Designing a nanobody against a Bacillus IDEAL domain-containing protein

The target was an IDEAL domain-containing protein from an unclassified Bacillus, possibly a single domain of it.

Target sequence: MFKSGDWIIDNNSGTFGTVSNVFVDGVTAHFGRRVVIRTFDQISLAPVEIPQEDLLAMQHLAVETGDLEWFCELGKRLGVDVHG

Starting nanobody, 126 residues: QVQLQESGGGLVAAGGSLRLSCAASGNTFSIQLMGWYRQAPGKERELVASIDDEGNAIYADSVKGRFTISRDNAKNTVYLAMASLKPEDTAVYYCAAYDDEGDYDGDDWEDFYQYWGQGTQVTVSS

Here is the predicted structure of the unmutated complex.
Amino acid sequence: MFKSGDWIIDNNSGTFGTVSNVFVDGVTAHFGRRVVIRTFDQISLAPVEIPQEDLLAMQHLAVETGDLEWFCELGKRLGVDVHG
Amino acid sequence: QVQLQESGGGLVAAGGSLRLSCAASGNTFSIQLMGWYRQAPGKERELVASIDDEGNAIYADSVKGRFTISRDNAKNTVYLAMASLKPEDTAVYYCAAYDDEGDYDGDDWEDFYQYWGQGTQVTVSS
């Protein structure tokens, strides 16, 4: 179900992350600079088809609303999506 | 920059229990993930359990319900409590650690962890 590189959402915090490695019961995942373990019921797949235009628009919204944490997260993911 | 030292291995009868310890020294604040792996003779090294710095853990299916990984951040030590041991658990058990300063881009589990201990033998007699 999950693969390395998949975009995910932490079901508890709602933050976006990326799957690093997949195991029988869960994953290691990056949420920003943190590497954590999540079981499969603690995460959900995010849409992998979010276009770069939409990610950039989200980043502009984060700047306008002053959401620095969201801005940084989106910037990291834009770099990953460019190589895709 | 991180050194890992395992202890607690030995010979035990089937159905018995052991507790392995792994002490980390050096720059342990950068360690985010620690785990236990094992390798039986002639087999590939396999995951037993991993634990993150929040206390979340995963287990191999073969040890689920019998083994418990735990972490004492104050002592920079990770533990593996092994119960209901079977002869199939006989292996050298290795401690491993990941820190976020490494550039990992491989798809092999062994390339992911940067620090490894020397291993401790666990032998379960039938």
């Amino acid at each position: 179900m999950f693969k390395s590189g998949d975009w995910i959402i932490d079901n508890n915090s709602g933050t976006f992350g990326t799957v690093s490695n997949v195991f029988v019961d869960g994953v290691t995942a990056h949420f920003g600079r943190r590497v954590v373990i999540r079981t499969f019921d603690q995460i959900s797949l995010a849409p992998v088809e979010i276009p770069q235009e939409d990610l950039l628009a989200m980043q502009h919204l984060a700047v306008e609303t002053g959401d620095l944490e969201w801005f940084c997260e989106l910037g990291k993911r834009l770099g990953v999506d460019v190589h895709g | 920059q991180v050194q890992l030292q395992e202890s607690g291995g030995g010979l035990v009868a089937a159905g018995g229990s052991l507790r392995l310890s792994c002490a980390a020294s050096g720059n342990t604040f950068s360690i985010q993930l620690m785990g236990w792996y094992r390798q039986a003779p002639g087999k590939e090294r396999e995951l037993v359990a991993s634990i993150d710095d929040e206390g979340n853990a995963i287990y191999a299916d073969s040890v689920k319900g019998r083994f418990t990984i735990s972490r004492d951040n104050a002592k920079n030590t990770v533990y593996l409590a092994m119960a209901s041991l079977k002869p199939e658990d006989t292996a050298v058990y290795y401690c491993a650690a990941y820190d976020d300063e490494g550039d990992y881009d491989g798809d092999d589990w062994e390339d992911f962890y940067q620090y490894w201990g020397q291993g401790t033998q666990v032998t379960v007699s039938s």

The site lay mainly on the target's strands and loops from Thr18 to Ile37, bordered by Ser4, Gly5 and a helix running through Leu56 to Glu64. Both chains are numbered sequentially, without an antibody scheme, and residues belong to the nanobody unless assigned to the target. Every structure, and every gain, loss or tie below, was computed rather than measured. The starting design, which could not be placed reliably on the target, served as the running best at the outset.

1. The first round combined Q32Y in CDR1 with Y104F in CDR3, and predicted binding was essentially unchanged. One substitution added an aromatic ring and the other removed a hydroxyl, but neither design had a dependable pose from which to read their effects. The starting design was retained.

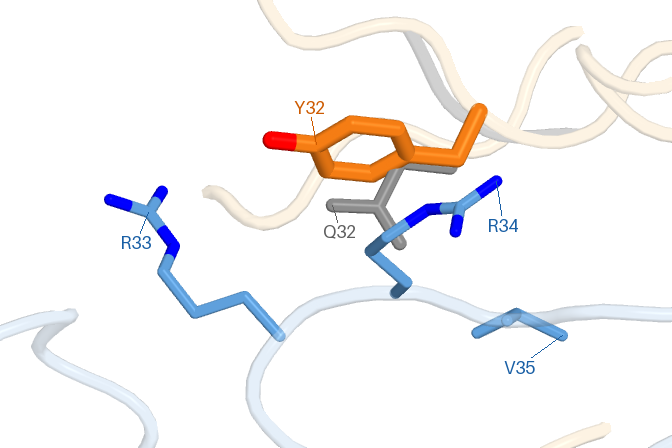
Overlay of Q32Y near target Arg33, Arg34 and Val35, with the old side chain gray, the new one orange and target residues blue, as in all close-ups. Here and below, any dashes link polar atoms that lie close in one sampled model; a bond that most other predictions lack is treated as absent in the text.

2. With D100E and F112P, both in CDR3, predicted affinity increased. A defined pose emerged, in which Glu100 lay against target Arg33 and hydrogen-bonded to it through its own backbone, while Pro112 rested on target Val35. Proline may have steadied the loop, although the two effects could not be separated. This variant became the running best.

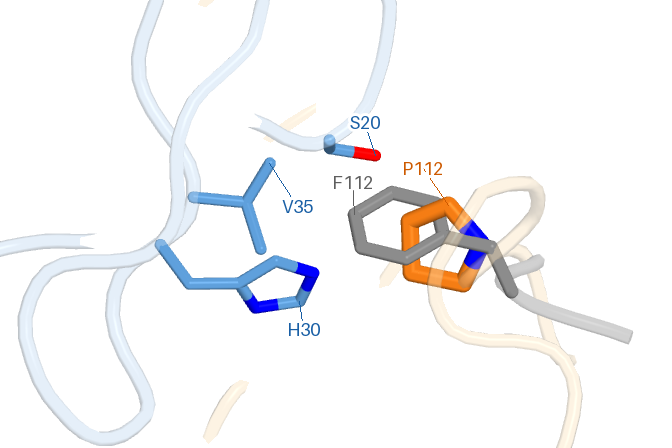
Overlay of F112P near target Ser20, His30 and Val35.

3. The CDR2 substitutions D53W and I58Y reduced predicted binding. Asp53 had formed a salt bridge with target Arg34, and Ile58 had nestled among target Phe23, Asp25, Gly26 and Ile37. The variant had no reliable pose and was dropped. Loss of the charge pair, crowding by the new rings, or both could have been responsible.

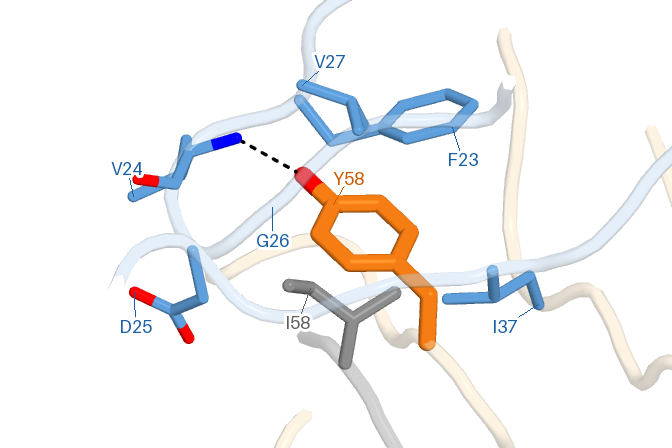
I58Y with target Phe23 to Val27 and Ile37.

4. Pairing D53N in CDR2 with Y104F in CDR3 gave weaker predicted binding. Asparagine kept the shape of Asp53 but lacked the charge that paired with target Arg34, and Tyr104, which had leaned on target Arg33, lost its hydroxyl. Either small change might explain why the pose became uncertain. Neither was kept.

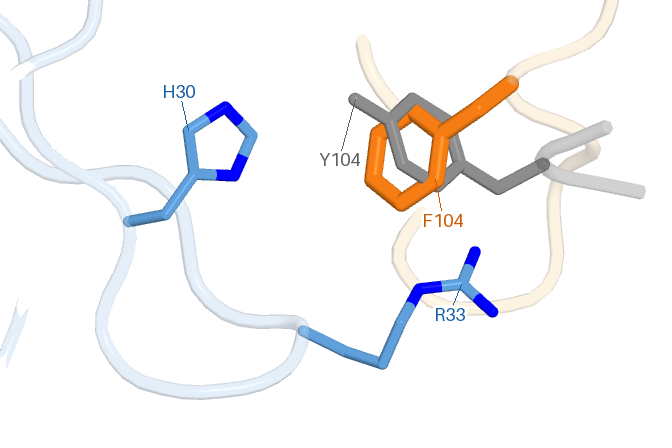
Overlay of Y104F near target His30 and Arg33.

5. I58L, alone in CDR2, improved predicted binding. Leucine retained isoleucine's contacts with target Phe23, Asp25, Gly26 and Ile37 and also reached Val27. Nearby, Leu33, Leu47 and Ser50 settled onto target Thr28, Asn21 and Phe23, respectively, although Gly102 and Tyr104 let go of target Arg33. Moving the side chain's branch point outward apparently suited this largely nonpolar patch, and Leu58 was carried forward.

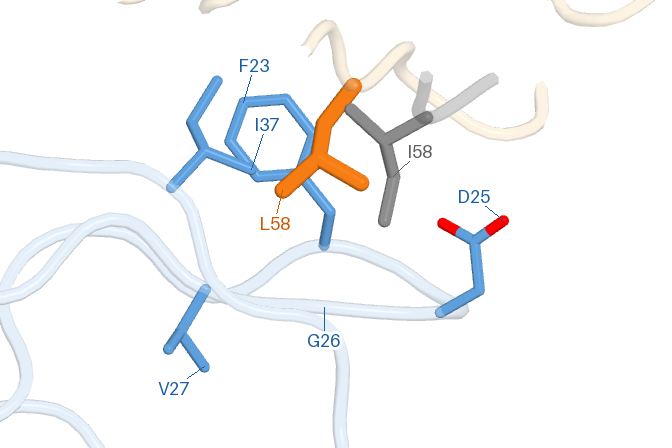
I58L with target Phe23, Asp25, Gly26, Val27 and Ile37.

6. D53S in CDR2 and G102R in CDR3 together scored far below the running best. No trustworthy pose remained, and the pair was discarded. Serine could not preserve the salt bridge to target Arg34. Gly102 had made no lasting contact, but an arginine there may have restricted the loop or been repelled by target Arg33.

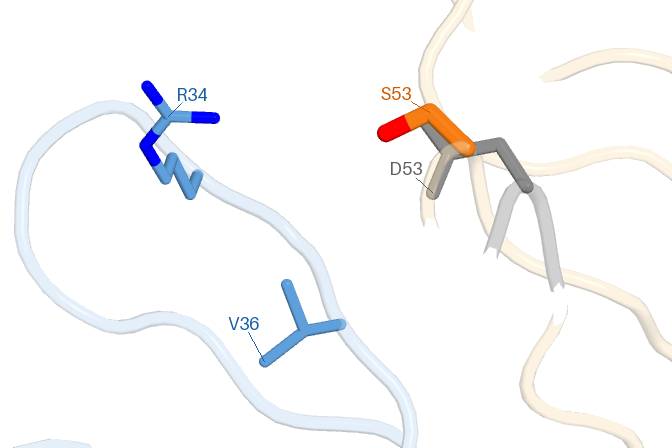
D53S with target Arg34 and Val36.

7. After E54A and Y59T in CDR2, predicted binding was stronger. Alanine gave up a salt bridge between Glu54 and target Arg38, and Thr59 only grazed target Phe23, where tyrosine had brushed Phe23 and Val24. These local changes did not explain the gain. It may have come from CDR3, where Gly102 regained its backbone hydrogen bond to target Arg33 and Pro112 again met target Val35. Both substitutions entered the running best.

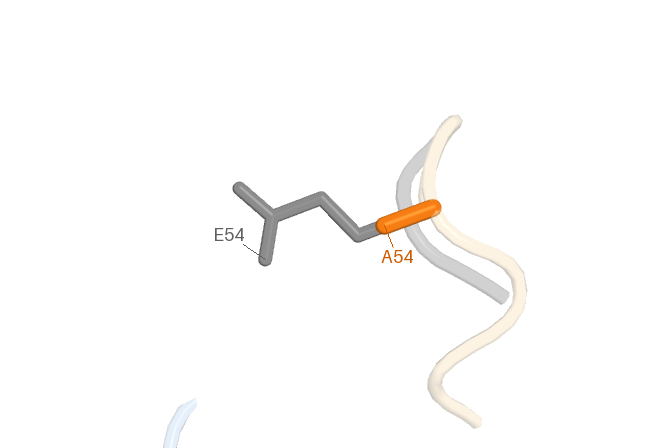
Overlay of E54A, with no target residue close enough to be drawn.

8. G106P and E110P, both in CDR3, left predicted affinity about the same. Like the glycine before it, Pro106 had no persistent contact. Glu110 had only skimmed the target, whereas Pro110 sat against target Ser4 and Ser20 and made backbone hydrogen bonds to Ser20 and His30. The closer fit brought no clear benefit, and the running best stood.

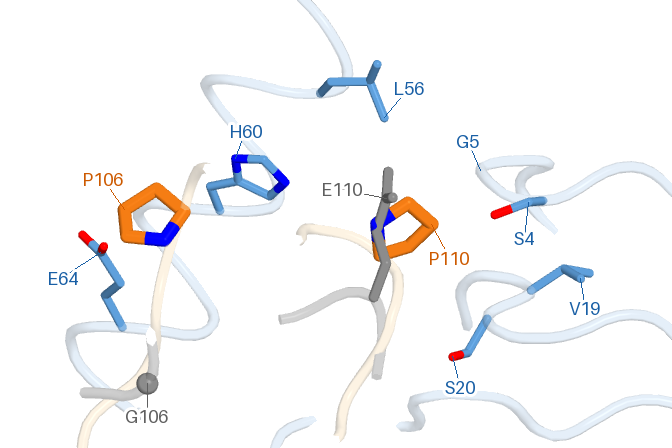
E110P and G106P with target Ser4, Gly5, Ser20, His60 and Glu64.

9. This round joined L33S in CDR1 to S50F and N56I in CDR2, and predicted affinity decreased sharply. Leu33 had covered target Thr28, Val35 and Ile37, while Ser50 had touched target Phe23 and Asn56 target Ile37. The variant could not be placed with confidence and was set aside. Serine probably left a hydrophobic gap and phenylalanine may have crowded the interface, but no single cause was isolated.

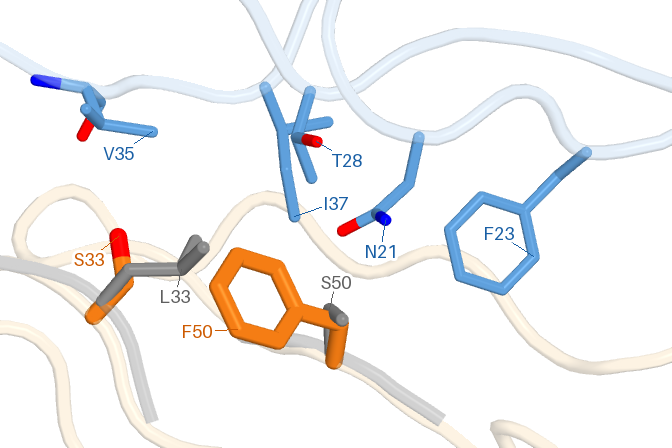
Overlay of S50F and L33S near target Asn21, Phe23, Thr28, Val35 and Ile37.

10. S50R, tested alone in CDR2, made predicted binding much weaker. Arginine exchanged serine's packing on target Phe23 for hydrogen bonds to target Asn21 and Thr28, and polar contacts appeared elsewhere with target Arg33 and Arg34. However, Leu33 lost target Thr28 and Ile37, and Leu47 lost target Asn21. The long, charged side chain seemed to pry apart packing that mattered more than the new bonds. Ser50 stayed.

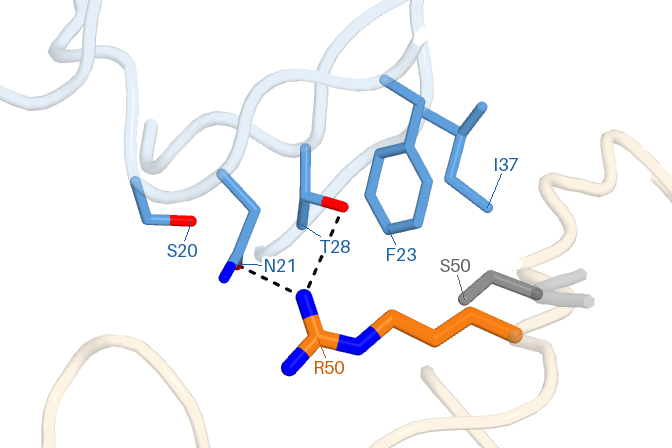
S50R with target Ser20, Asn21, Phe23, Thr28 and Ile37.

11. The CDR3 combination G106P, E110P and D111N scored above the running best. Pro106 now reached target Glu64, and Pro110 lay on target Ser4 and Ser20 with a backbone hydrogen bond to His30, although Tyr98 lost contact with that histidine. Since the prolines alone had been neutral in round 8, D111N made the difference in this setting. Like aspartate, Asn111 only brushed target Asn21, so removing the charge perhaps acted indirectly. All three were adopted.

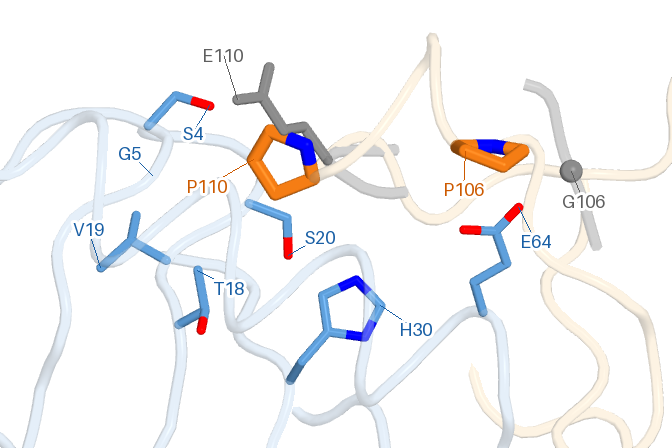
E110P and G106P with target Ser4, Gly5, Thr18, Ser20, His30 and Glu64.

12. With A54E in CDR2 and E101A in CDR3, predicted binding was about unchanged. The restored Glu54 formed salt bridges with target Arg34 and Arg38, position 101 remained at the fringe of target Arg33, and Pro110 slipped off target Ser4. Exposed salt bridges often barely repay the cost of displacing water, which may have applied here. The variant was not adopted.

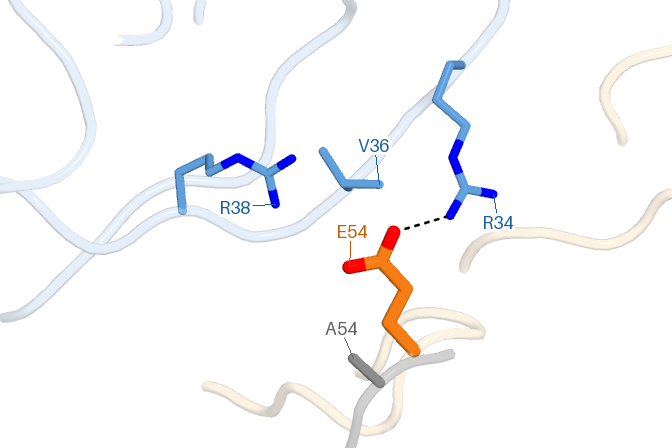
A54E with target Arg34, Val36 and Arg38.

13. D52N in CDR2 and E101D in CDR3 greatly reduced predicted binding. Asn52 still touched target Ile37 but lacked the hydrogen bond that Asp52 had made to its backbone. Ser50, Asn56 and Glu100 also lost packing, despite new contacts with target Arg34 and Val35. Because position 101 stayed peripheral, the weaker acceptor at 52 was the likelier cause, though it was not tested alone. The running best was kept.

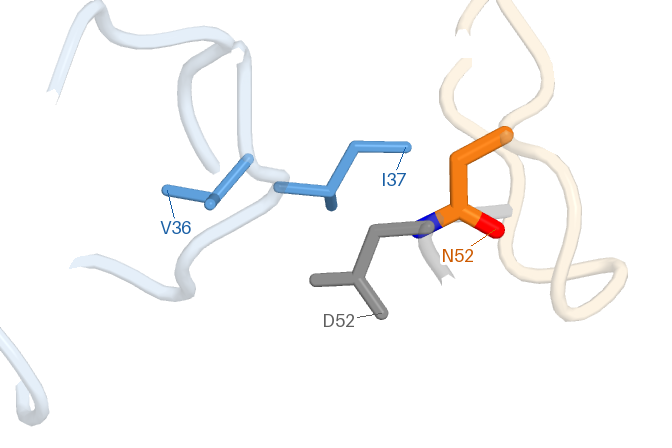
D52N with target Val36 and Ile37.

14. Y98D and N111E, both in CDR3, brought a large decrease in predicted affinity. Tyr98 had bonded to the backbone of target Arg33 and covered target Val35, which the short aspartate scarcely reached. Gln32 gained contacts there, but Gly102 and Pro110 lost their backbone hydrogen bonds. Glu111 remained marginal to target Asn21 while restoring the charge removed in round 11, so both substitutions may have contributed. They were rejected.

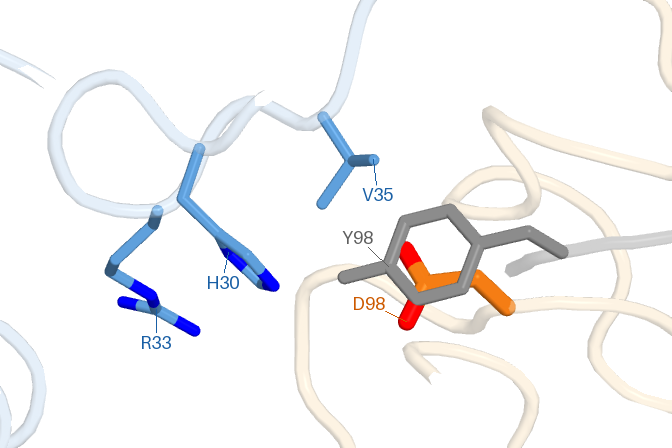
Y98D with target His30, Arg33 and Val35.

15. The variant carrying L58F in CDR2 and N111T in CDR3 scored far below the running best. It had no dependable pose and went no further. Asn111 had hardly engaged the target, whereas Leu58 had fitted closely between target Phe23, Val27 and Ile37. As with tyrosine in round 3, a rigid ring may have been too large, although neither aromatic was tried alone.

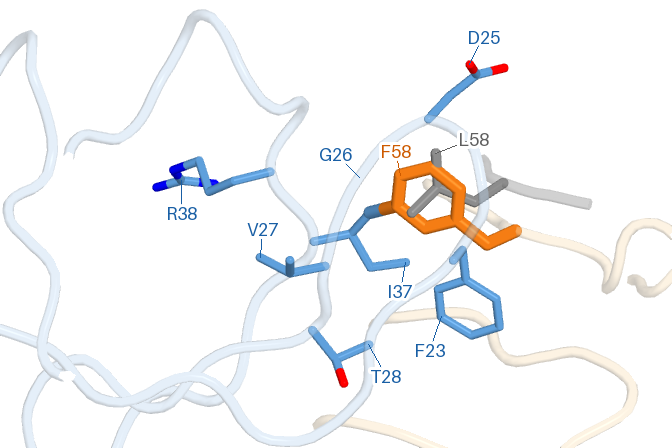
L58F with target Phe23, Asp25 to Thr28, Ile37 and Arg38.

16. L33W in CDR1 was combined with S50H and T59E in CDR2, and predicted binding was greatly reduced. The pose again became uncertain. Tryptophan and histidine probably overfilled the space where Leu33 and Ser50 had met target Thr28 and Phe23, while Thr59, only lightly in contact, gained a charge. None was carried forward.

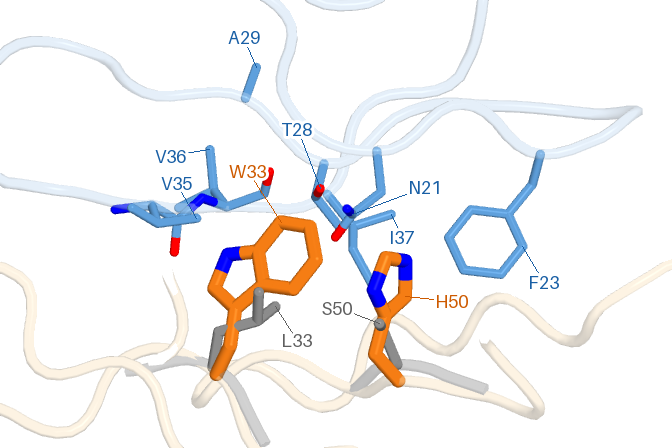
Overlay of L33W and S50H near target Asn21, Phe23, Thr28, Val35 and Ile37.

17. S50T and D52P in CDR2, with P110G in CDR3, gave far weaker predicted binding. Thr50 kept contact with target Phe23, but Pro52 could not hydrogen-bond to the backbone of target Ile37, and Leu33 and Asn56 lost their hold on that residue. Gly110 traded proline's packing and its bond to target His30 for backbone bonds to target Ser4 and Asn21. The loss at position 52 echoed round 13, though any of the three could have contributed. The running best was retained.

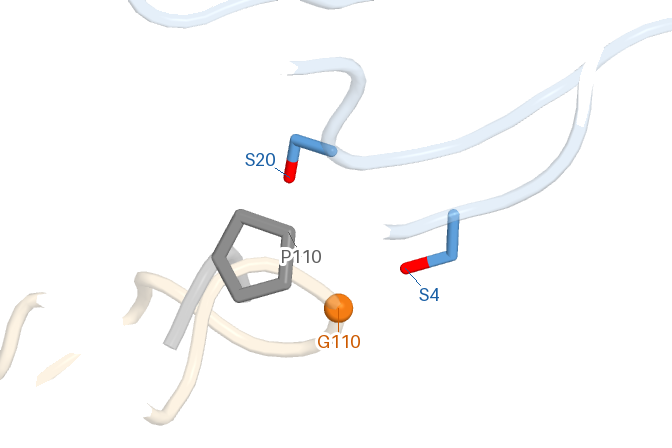
Overlay of P110G near target Ser4 and Ser20.

The best design overall came from round 11 and carried E54A, I58L, Y59T, D100E, G106P, E110P, D111N and F112P. It scored far above the start, with an interface predicted at moderate confidence.

Final sequence: QVQLQESGGGLVAAGGSLRLSCAASGNTFSIQLMGWYRQAPGKERELVASIDDAGNALTADSVKGRFTISRDNAKNTVYLAMASLKPEDTAVYYCAAYDEEGDYDPDDWPNPYQYWGQGTQVTVSS

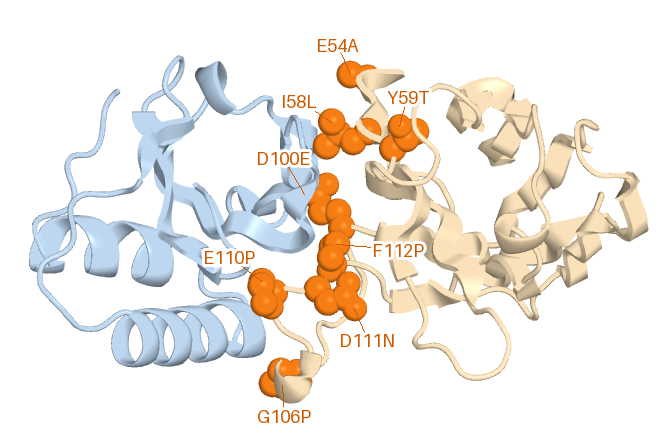
The final complex, with the target pale blue, the nanobody pale orange and side chains that differ from the start as orange spheres.

The predictions favored close packing across the target's strands, with aliphatic Leu58 between target Phe23, Val27 and Ile37, Leu33 over target Thr28, Val35 and Ile37, and a small serine at position 50. Around this core they favored Asp52 bonded to the backbone of target Ile37, Asp53 paired with target Arg34, and Tyr98, Glu100 and Gly102 holding target Arg33. In CDR3, prolines at 110 and 112 lay by target Ser20, with neutral asparagine preferred to aspartate between them. Tyr104, Pro106 and Trp109 extended the interface to the target's helix, and framework Lys64 paired with target Asp25.

Many of these preferences were inferred from combined substitutions. With that caution, the predictions argued against aromatic rings at 33, 50 and 58, against losing Leu33, Tyr98 or either aspartate at 52 and 53, and against adding polar contacts at the expense of the packed core.